Nanobody recognition of a bacterial MerR-type regulator

The target in these notes is a DNA-binding transcriptional regulator of the MerR family, from Bacteria; the sequence shown may be only one domain of it. MerR-family proteins typically bind DNA through an N-terminal helix-turn-helix domain. Everything here, structures and outcomes alike, is computed by models, and nothing has been measured at the bench.

Target sequence: MNMKKFSDLVGLSSYTLRYYEKIGLLKHVQRNSSGHRVYSNRDIDWINFIKRLKDTGMPLEEIQKYASLRDIGAQTRADRQALLEKHREKLKQHIQQQVEHLDALEVKIDLYKSGKVS

The binder is a nanobody, a single antibody domain with three variable loops, CDR1, CDR2 and CDR3. Residues are numbered sequentially along each chain as shown, not by an antibody numbering scheme.

Starting binder sequence: QVQLQESGGGLVQAGGSLRLSCAASGGISNIFHMAWFRQAPGKAREFAAGIFTGDSDTDYEDSVKGRFTISRDNAKNTMYLQMNSLKPEDTAVYYCAALVITRTGGKPYLVEEIYWGKGTQVTVSS

Predicted structure:
């Protein structure tokens, strides 16, 4: 599929897609005989995975490290797994903190409901 | 809240030269990449040249490589596009763009916003 269709499907602008290519998050983007970029369903799955890493707060340099390891191939599978496991533990810690913040917020809301706030 | 202001567009004969400027203000410490895009009549907006604000690494679309030179003055927060050997097919509205990323604890995160200038017309007559 062309860049316009791919951009619409993944919800990223053409500038963002070119930027991802330049910083190594999109590797080996194919070109047709006219020199235009061609994207595959595998590229959709990959971008959606990057978006999950982004949305869960992975730093850019760690996303780039994962992409570089993936590009090397199957011999880096254990390294890629370890990187995701480390991220999972950070995400668990963040979720626990957000649960604690929600509990504190509920206490504050209860004060408003009871009329105990000025 | 990055604001971009282009200047330097105009009418020029084929083979001539123009220099475009894009001054950036507001939130400029978060700009990670700046670029020139162009949009010819009836066409999509297309990348022409880009520059990273950190290491000043540059990239060019093949159709402008060797004729266009992108540069940046960090002290003035201004990006330039020197356009030489202009052709009628270079006729377009040229847009300045900036890609801003979020930093937390000094580390960049892939939370990007894109800001666009209003564009400046470049017309190359044959």
């Amino acid at each position: 599929m062309n860049m316009k269709k791919f951009s619409d499907l993944v919800g990223l602008s053409s500038y963002t897609l070119r930027y991802y290519e330049k910083i190594g998050l999109l590797k080996h983007v194919q070109r047709n005989s006219s020199g235009h970029r061609v994207y595959s369903n595998r590229d959709i799955d990959w971008i959606n995975f990057i978006k999950r890493l982004k949305d869960t707060g992975m730093p850019l340099e760690e996303i780039q490290k994962y992409a570089s390891l993936r590009d090397i191939g199957a011999q880096t599978r254990a390294d890629r797994q370890a990187l995701l496991e480390k991220h999972r533990e950070k995400l668990k810690q963040h979720i626990q903190q957000q649960v604690e913040h929600l509990d504190a917020l509920e206490v504050k809301i209860d004060l408003y409901k009871s009329g105990k706030v000025s | 809240q990055v604001q971009l202001q282009e200047s330097g567009g105009g009418l020029v004969q084929a083979g001539g030269s123009l220099r475009l400027s894009c001054a950036a203000s507001g939130g400029i410490s978060n700009i990670f990449h700046m670029a020139w895009f162009r949009q010819a009549p009836g066409k999509a907006r297309e990348f022409a040249a880009g520059i990273f604000t950190g290491d000043s690494d540059t990239d060019y679309e093949d159709s402008v490589k060797g004729r266009f030179t992108i540069s940046r003055d960090n002290a003035k927060n201004t990006m330039y596009l020197q356009m030489n050997s202009l052709k009628p097919e270079d006729t377009a509205v040229y847009y300045c763009a900036a890609l801003v990323i979020t930093r937390t604890g000094g580390k960049p995160y892939l939370v990007e916003e894109i800001y666009w200038g209003k564009g400046t017309q470049v017309t190359v007559s044959s």

The site on the target combines helices and loops. One helical stretch offers three aromatic residues, Tyr15, Tyr19 and Tyr20, along with the basic residues Arg18 and Lys22. Nearby lie Lys54, a loop of Gly57, Met58 and Pro59, and then Leu60, Glu61, Glu62 and Ile63. The surface is therefore greasy in places, positively charged in others, and has one acidic patch.

In the starting model, the binder's His33 hydrogen-bonds to the target's Tyr15, and Ala35, Phe37, Ala97, Leu99 and Ile114 gather around that same tyrosine. Phe52 covers Tyr19, Lys22 and Ile23. The binder's Asp59 and Glu61 pair with the target's Arg18. Further along CDR3, Pro108 meets Leu60, Tyr109 covers the Gly57 loop, Leu110 sits among greasy residues, and Glu112 reaches Tyr20 and Lys54. Each mutant below is compared with the incumbent, the best design so far.

We begin in CDR3 with the substitution K107R. In the starting design Lys107 makes no lasting contact with the target. Note re K107R: it is predicted to improve affinity for the target, and the mutant becomes the incumbent. The modelled Arg107 lies against the target's Pro59 and forms salt bridges with Glu61 and Glu62, although it also comes near the like-charged Lys90. A positive side chain beside two glutamates is a plausible source of the gain.

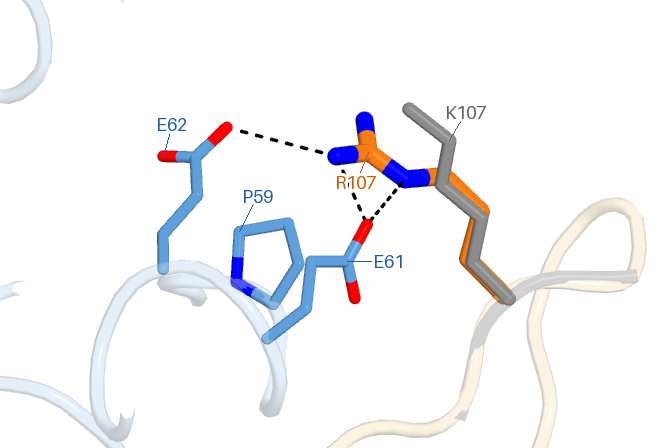
K107R in close-up, with the old side chain gray, the new one orange, and the target's Pro59, Glu61 and Glu62 blue. Here and below, any dashes link polar atoms that lie close in one sampled model; the text counts only contacts that most of the models share.

The next mutant carries I114V, near the end of CDR3, where Ile114 rests against the target's Tyr15. With I114V, this binder is predicted to grip the target worse, so the incumbent stays. Val114 still touches Tyr15, but elsewhere the salt bridge between the binder's Asp59 and the target's Arg18 disappears from the model. Valine is smaller than isoleucine, so it probably covers the tyrosine less fully.

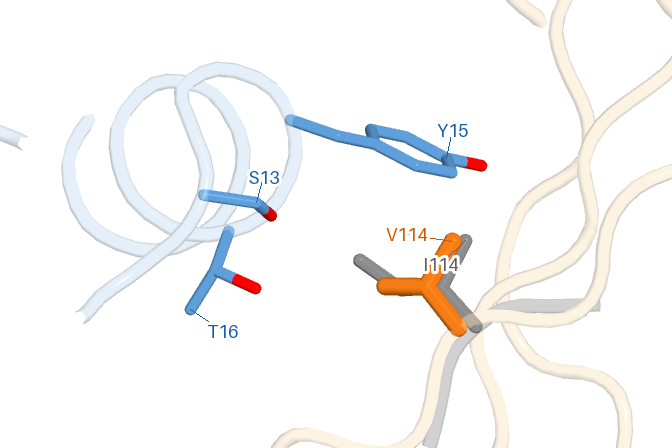
I114V in close-up, with the target's Ser13, Tyr15 and Thr16.

Now A98N, also in CDR3. Ala98 only grazes the target's Tyr15. For the A98N variant, the predicted strength of binding shrinks by a large margin, and the incumbent is kept. The model cannot place this mutant on the target with confidence, so there are no new contacts to read. Asparagine is larger and more polar than alanine, which may not suit this spot, but the contacts themselves do not explain so large a loss.

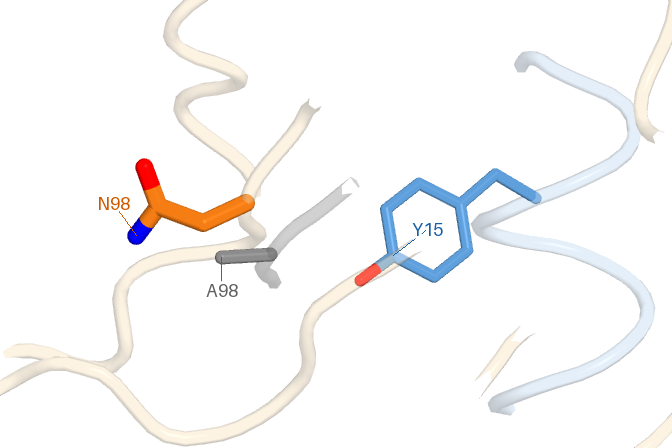
A98N in close-up, with the target's Tyr15.

Position 114 returns with I114R, which puts a long, charged side chain where Ile114 covers the target's Tyr15. Variant I114R, scored against the target: a large predicted loss in affinity, and the incumbent remains. Again the model finds no binding arrangement it trusts. The likely reason is polarity, since a charged group replaces a greasy one at a contact with an aromatic ring.

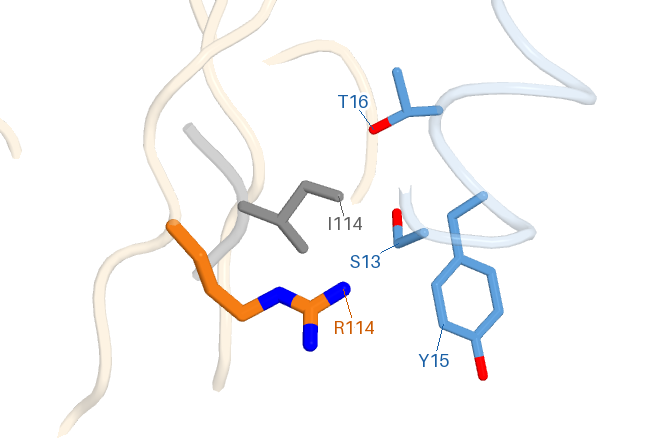
I114R in close-up, with the target's Ser13, Tyr15 and Thr16.

The next mutant has two CDR3 substitutions, L99S and Y109L. Leu99 sits against the target's Tyr15 and Tyr19, while Tyr109 covers Gly57, Met58 and Pro59. Together, L99S and Y109L are predicted to weaken binding to the target greatly, and the incumbent stands. The model has no reliable placement for either new side chain. L99S removes greasy surface and Y109L removes an aromatic ring, but the pair cannot tell us which change matters more.

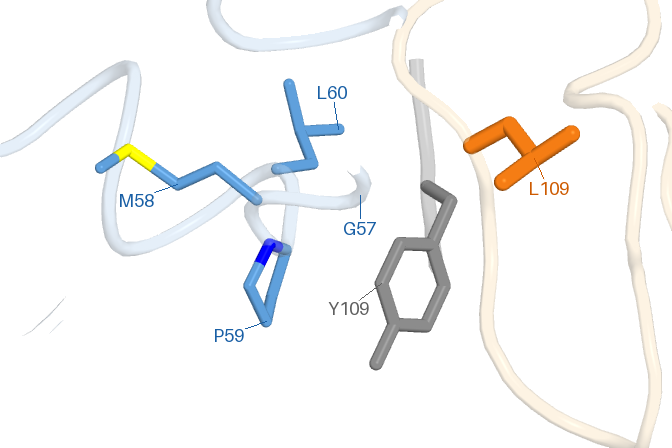
Y109L in close-up, the variant laid onto the earlier design's pose, with the target's Gly57, Met58, Pro59 and Leu60.

Another pair follows, R107E and E112D. In the incumbent, Arg107 touches the target's Pro59 and pairs with Glu61 and Glu62; Glu112 touches Thr16 and Tyr20, hydrogen-bonds to Tyr20 and forms a salt bridge with Lys54. Note re R107E with E112D: the pair is predicted to weaken affinity for the target, and is not carried forward. Glu107 keeps Pro59 but now sits close to the like-charged Glu62. Asp112 keeps its links to Tyr20 and Lys54 and loses Thr16. Charge repulsion at 107 is a reasonable suspect, though the two changes are not separated here.

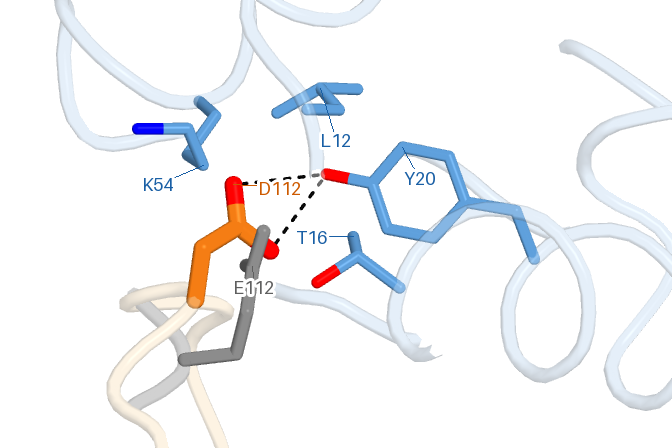
E112D in close-up, with the target's Leu12, Thr16, Tyr20 and Lys54.

E112D appears again, this time with F32R in CDR1. Phe32 lies against the target's Tyr19, and Glu112 has the contacts just described. With F32R and E112D, this binder is predicted to grip the target better, and it becomes the incumbent. Arg32 still lies against Tyr19. Asp112 holds its hydrogen bond to Tyr20 and its salt bridge with Lys54, while nearby Leu110 loses touch with Leu25 and Ile63. The contact changes are mostly losses, so they do not explain the gain, and neither substitution can claim it alone.

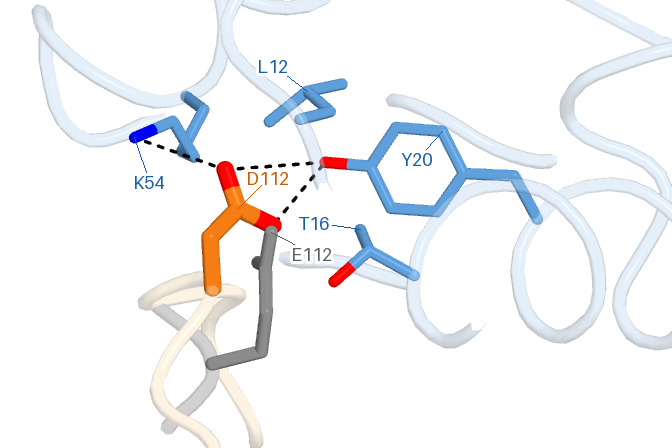
E112D in close-up, with the target's Leu12, Thr16, Tyr20 and Lys54.

The next substitution is R32D, which reverses the charge at position 32, where Arg32 rests against the target's Tyr19. For the R32D variant, the predicted strength of binding grows, and this mutant is the new incumbent. Asp32 remains against Tyr19 and adds a hydrogen bond to it. That extra polar link, made by a short acidic side chain, probably accounts for at least part of the gain.

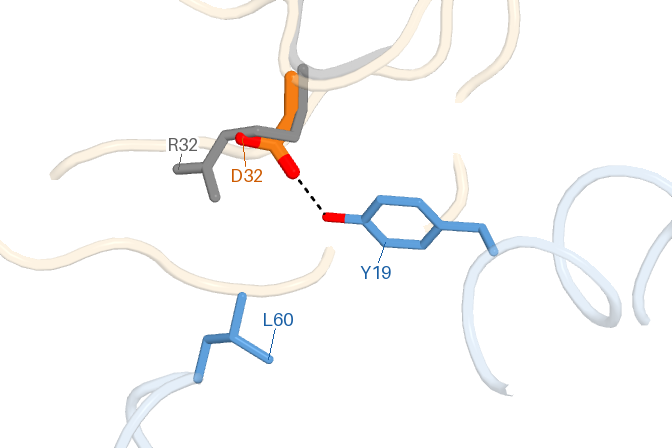
R32D in close-up, with the target's Tyr19 and Leu60.

A97Y places a large aromatic residue in CDR3 where little Ala97 touches the target's Tyr15. Variant A97Y, scored against the target: a large predicted loss in affinity, so the incumbent holds. Tyr97 does gain hydrogen bonds to Ser13 and Thr16 and still touches Tyr15, and the binder's Asp55 picks up a salt bridge with Lys22. However, His33 loses both its hydrogen bonds to Tyr15, and Phe52 loses Ile23. The bulk of tyrosine probably disturbs its neighbours more than its new bonds repay.

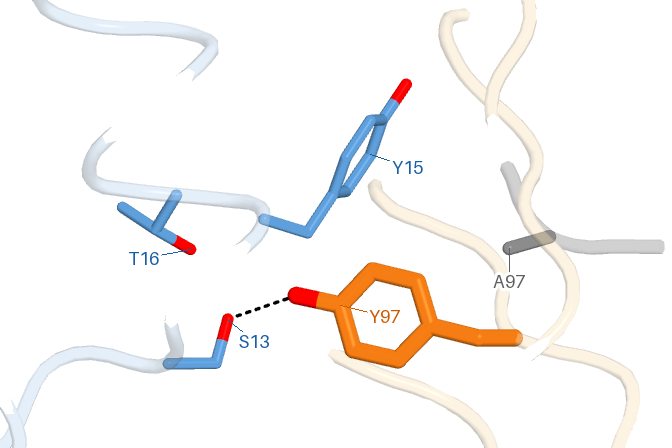
A97Y in close-up, with the target's Ser13, Tyr15 and Thr16.

Back in CDR1, D32Y replaces the aspartate that touches and hydrogen-bonds to the target's Tyr19. D32Y is predicted to weaken binding to the target greatly, and the incumbent is retained. Tyr32 still lies against Tyr19, but the hydrogen bond is gone. The loss of that bond, and of the acidic group that made it, is the likeliest reason the contacts offer.

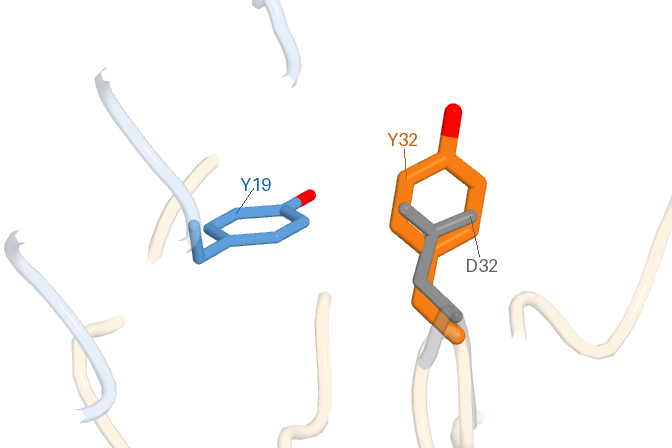
D32Y in close-up, with the target's Tyr19.

The next mutant joins D32P to Y109H. Asp32 has the contacts just described, and Tyr109 covers the target's Gly57, Met58 and Pro59. Note re D32P with Y109H: the pair is predicted to lower affinity for the target by a large margin, leaving the incumbent in place. Pro32 touches Tyr19 without a hydrogen bond. His109 keeps Pro59 and hydrogen-bonds to the backbone of Gly57, while neighbouring Pro108 no longer rests on Leu60. Proline cannot replace aspartate's polar link, but this mutant alone does not divide the blame.

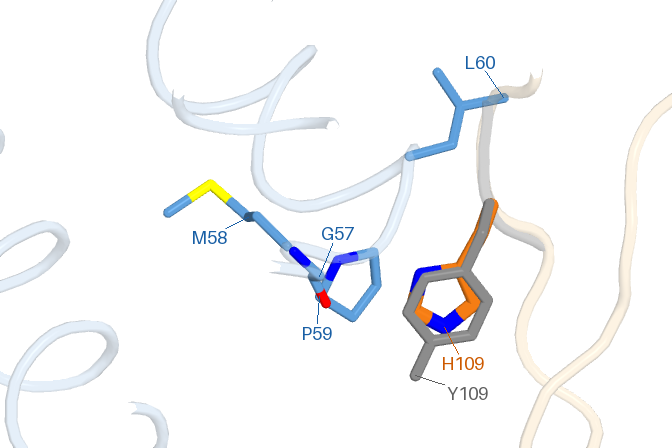
Y109H in close-up, with the target's Gly57, Met58, Pro59 and Leu60.

V100T changes a CDR3 residue, Val100, that has no lasting contact with the target. With V100T, this binder is predicted to grip the target about the same, and the incumbent stays. Thr100 makes no lasting contact either. The two side chains are similar in size, and a modest change in polarity away from the interface would be expected to matter little.

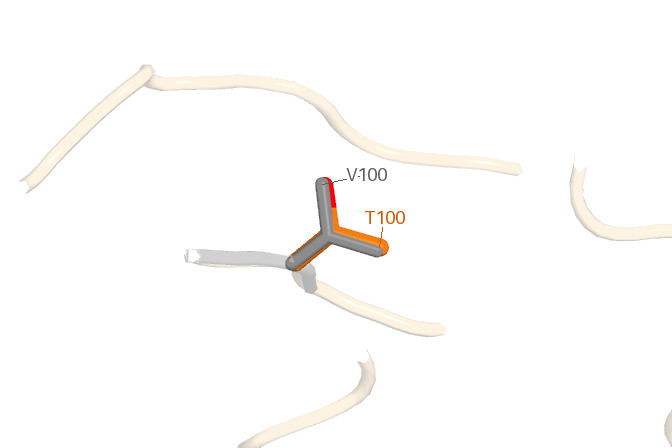
V100T in close-up, with no target residue close enough to be drawn.

R107K puts lysine back at position 107, where Arg107 touches the target's Pro59, pairs with Glu61 and Glu62, and lies near Lys90. For the R107K variant, the predicted strength of binding persists with no clear change, and the incumbent is kept. Lys107 still touches Pro59 and lies near Lys90, but the modelled salt bridges are absent. Lysine keeps the positive charge, which may be enough in this background, so the earlier advantage of arginine looks dependent on the rest of the design.

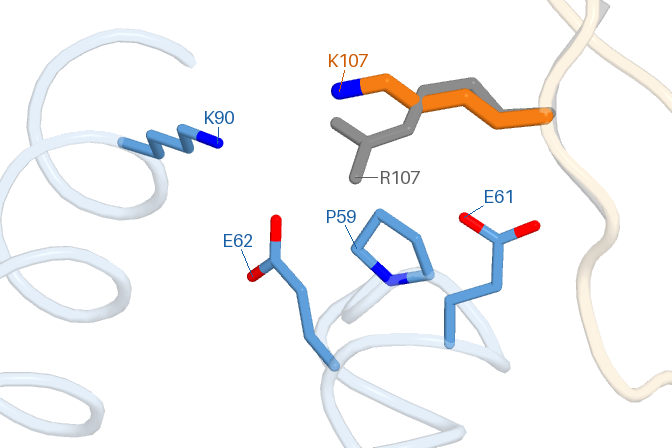
R107K in close-up, with the target's Pro59, Glu61, Glu62 and Lys90.

In CDR2, T58A trims Thr58, which only brushes the target's Lys22. Variant T58A, scored against the target: no clear change in predicted affinity, and the incumbent remains. Ala58 has no lasting contact with the target. So slight a touch probably contributed little to begin with.

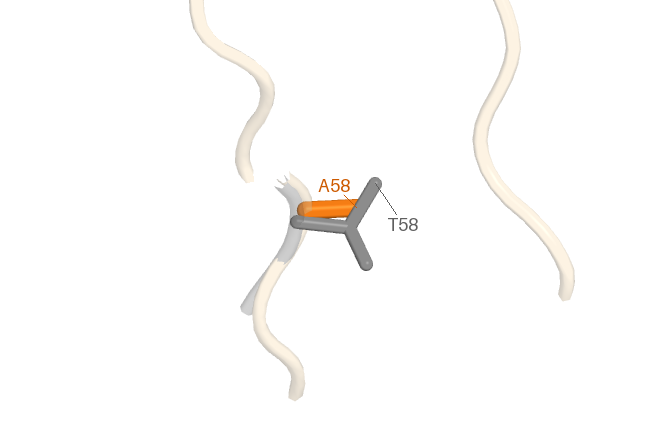
T58A in close-up, with no target residue close enough to be drawn.

P108W exchanges a compact CDR3 residue for the largest side chain of all. Pro108 rests on the target's Leu60 and shares a backbone-to-backbone hydrogen bond with it. P108W is predicted to weaken binding to the target greatly, and the incumbent stands. The whole binder shifts in the model. Trp108 now meets Thr56, Gly57, Leu91 and His94, with a hydrogen bond to the backbone of Thr56, while Arg107 loses Pro59 and its salt bridge with Glu62. Tryptophan is probably too big for the place proline occupies.

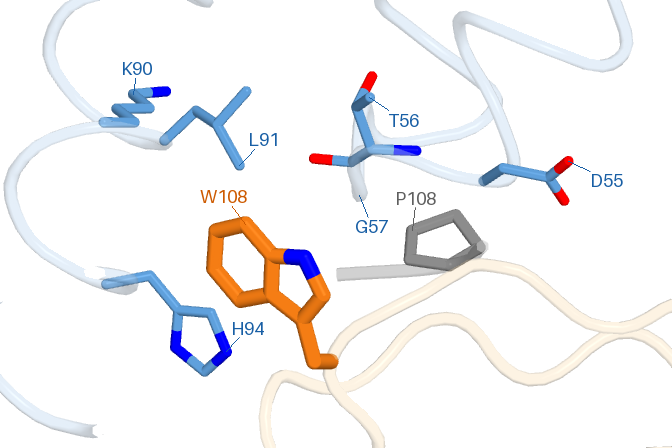
P108W in close-up, the old binder laid onto the new pose, with the target's Asp55, Thr56, Gly57, Lys90, Leu91 and His94.

The next mutant combines D59Y in CDR2 with A98M in CDR3. In the incumbent, Asp59 lies against the target's Lys22, and Ala98 grazes Tyr15. Note re D59Y with A98M: affinity for the target is predicted to fall by a large margin, so nothing is carried forward. Tyr59 leaves Lys22 for Arg18, and Met98 still only grazes Tyr15. One of His33's hydrogen bonds to Tyr15 is lost, as are Phe47's contact with Arg18 and Phe52's with Ile23. Losing an acid beside basic residues may hurt, but the pair leaves the cause open.

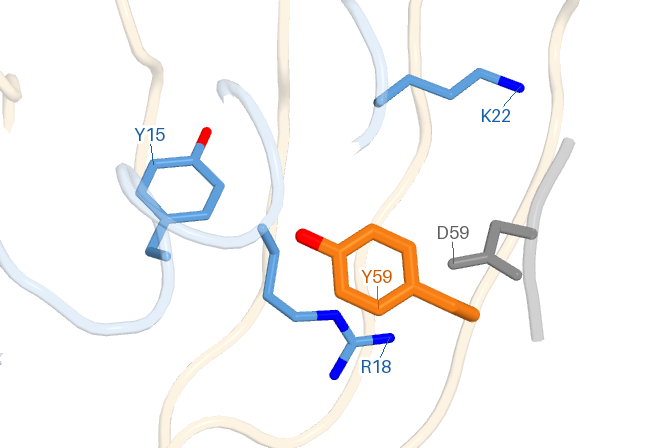
D59Y in close-up, with the target's Tyr15, Arg18 and Lys22.

Y109H now stands alone, at the position where Tyr109 covers the target's Gly57, Met58 and Pro59. With Y109H, this binder is predicted to grip the target about as well as before, and the incumbent stays. His109 touches Gly57 and Pro59 and hydrogen-bonds to the backbone of Gly57, although Pro108 loses its contact with Leu60. Histidine is also aromatic and polar, which may be why the exchange is tolerated. By inference, most of the loss in the earlier pair with D32P belongs to the proline.

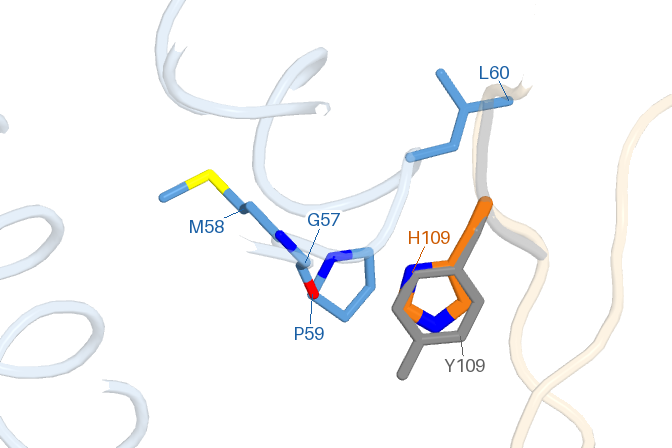
Y109H in close-up, with the target's Gly57, Met58, Pro59 and Leu60.

D59R reverses the charge at position 59, where Asp59 lies against the target's Lys22. For the D59R variant, the predicted strength of binding shrinks greatly, and the incumbent is unchanged. The model offers no placement it trusts. Arginine brings a positive charge towards a region that already holds Arg18 and Lys22, so repulsion is the likely reason.

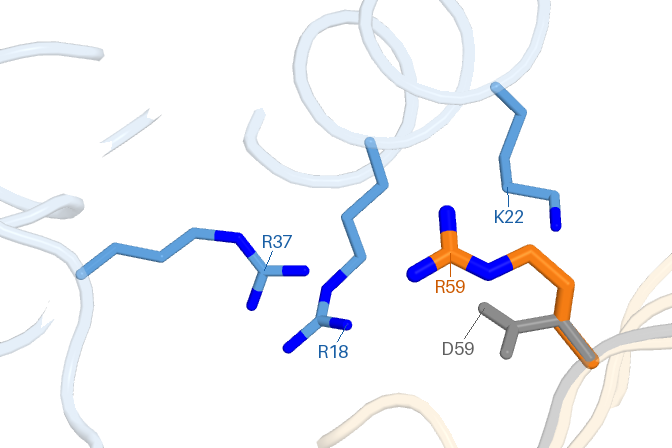
D59R in close-up, the variant laid onto the earlier design's pose, with the target's Arg18, Lys22 and Arg37.

The best design overall is therefore the mutant that R32D produced. It differs from the start by F32D, K107R and E112D, and its predicted gain over the start is large. The model is confident of its interface.

Final binder sequence: QVQLQESGGGLVQAGGSLRLSCAASGGISNIDHMAWFRQAPGKAREFAAGIFTGDSDTDYEDSVKGRFTISRDNAKNTMYLQMNSLKPEDTAVYYCAALVITRTGGRPYLVDEIYWGKGTQVTVSS

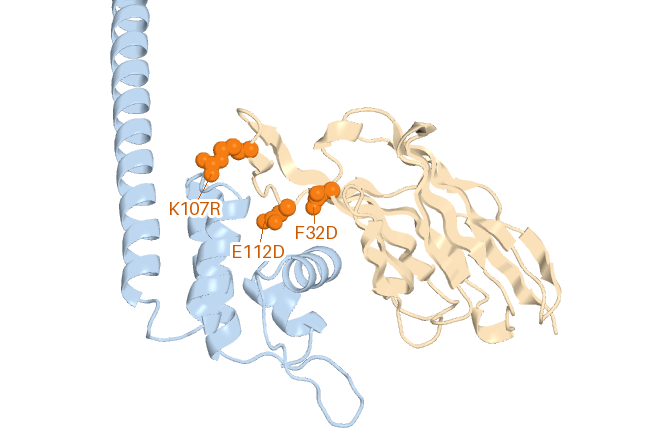
The whole final complex, with the target pale blue, the binder pale orange, and the side chains that differ from the start shown as orange spheres.

What does this target want from a binder? The predictions favor a snug, mostly greasy cluster around the target's Tyr15. Isoleucine at 114 does better there than valine and far better than arginine. Position 97 favors small alanine over tyrosine, and 98 favors alanine over asparagine. His33 supplies hydrogen bonds to Tyr15 and Leu99 adds greasy contact, but His33 is never varied and Leu99 changes only alongside Tyr109.

Beside Tyr19, position 32 favors aspartate, which touches the ring and hydrogen-bonds to it; contact alone, as with tyrosine, is not enough. Near Arg18 and Lys22, position 59 favors an acid, and arginine there is to be avoided. An acid at 112 suits Tyr20 and Lys54, but whether aspartate beats glutamate is unsettled, because E112D is never tested alone.

At 107, facing Glu61 and Glu62, a positive side chain looks sensible. Arginine helps at the start, yet lysine serves about equally well later, and glutamate is tried only in a losing pair. Compact proline suits 108 and tryptophan does not, while 109 accepts tyrosine or histidine. Positions 58 and 100 tolerate the small changes tried, so they are better places to adjust other properties than to seek affinity. Above all, the predictions advise against bulk in the tight spots near Tyr15 and Leu60, and against positive charge beside Arg18 and Lys22.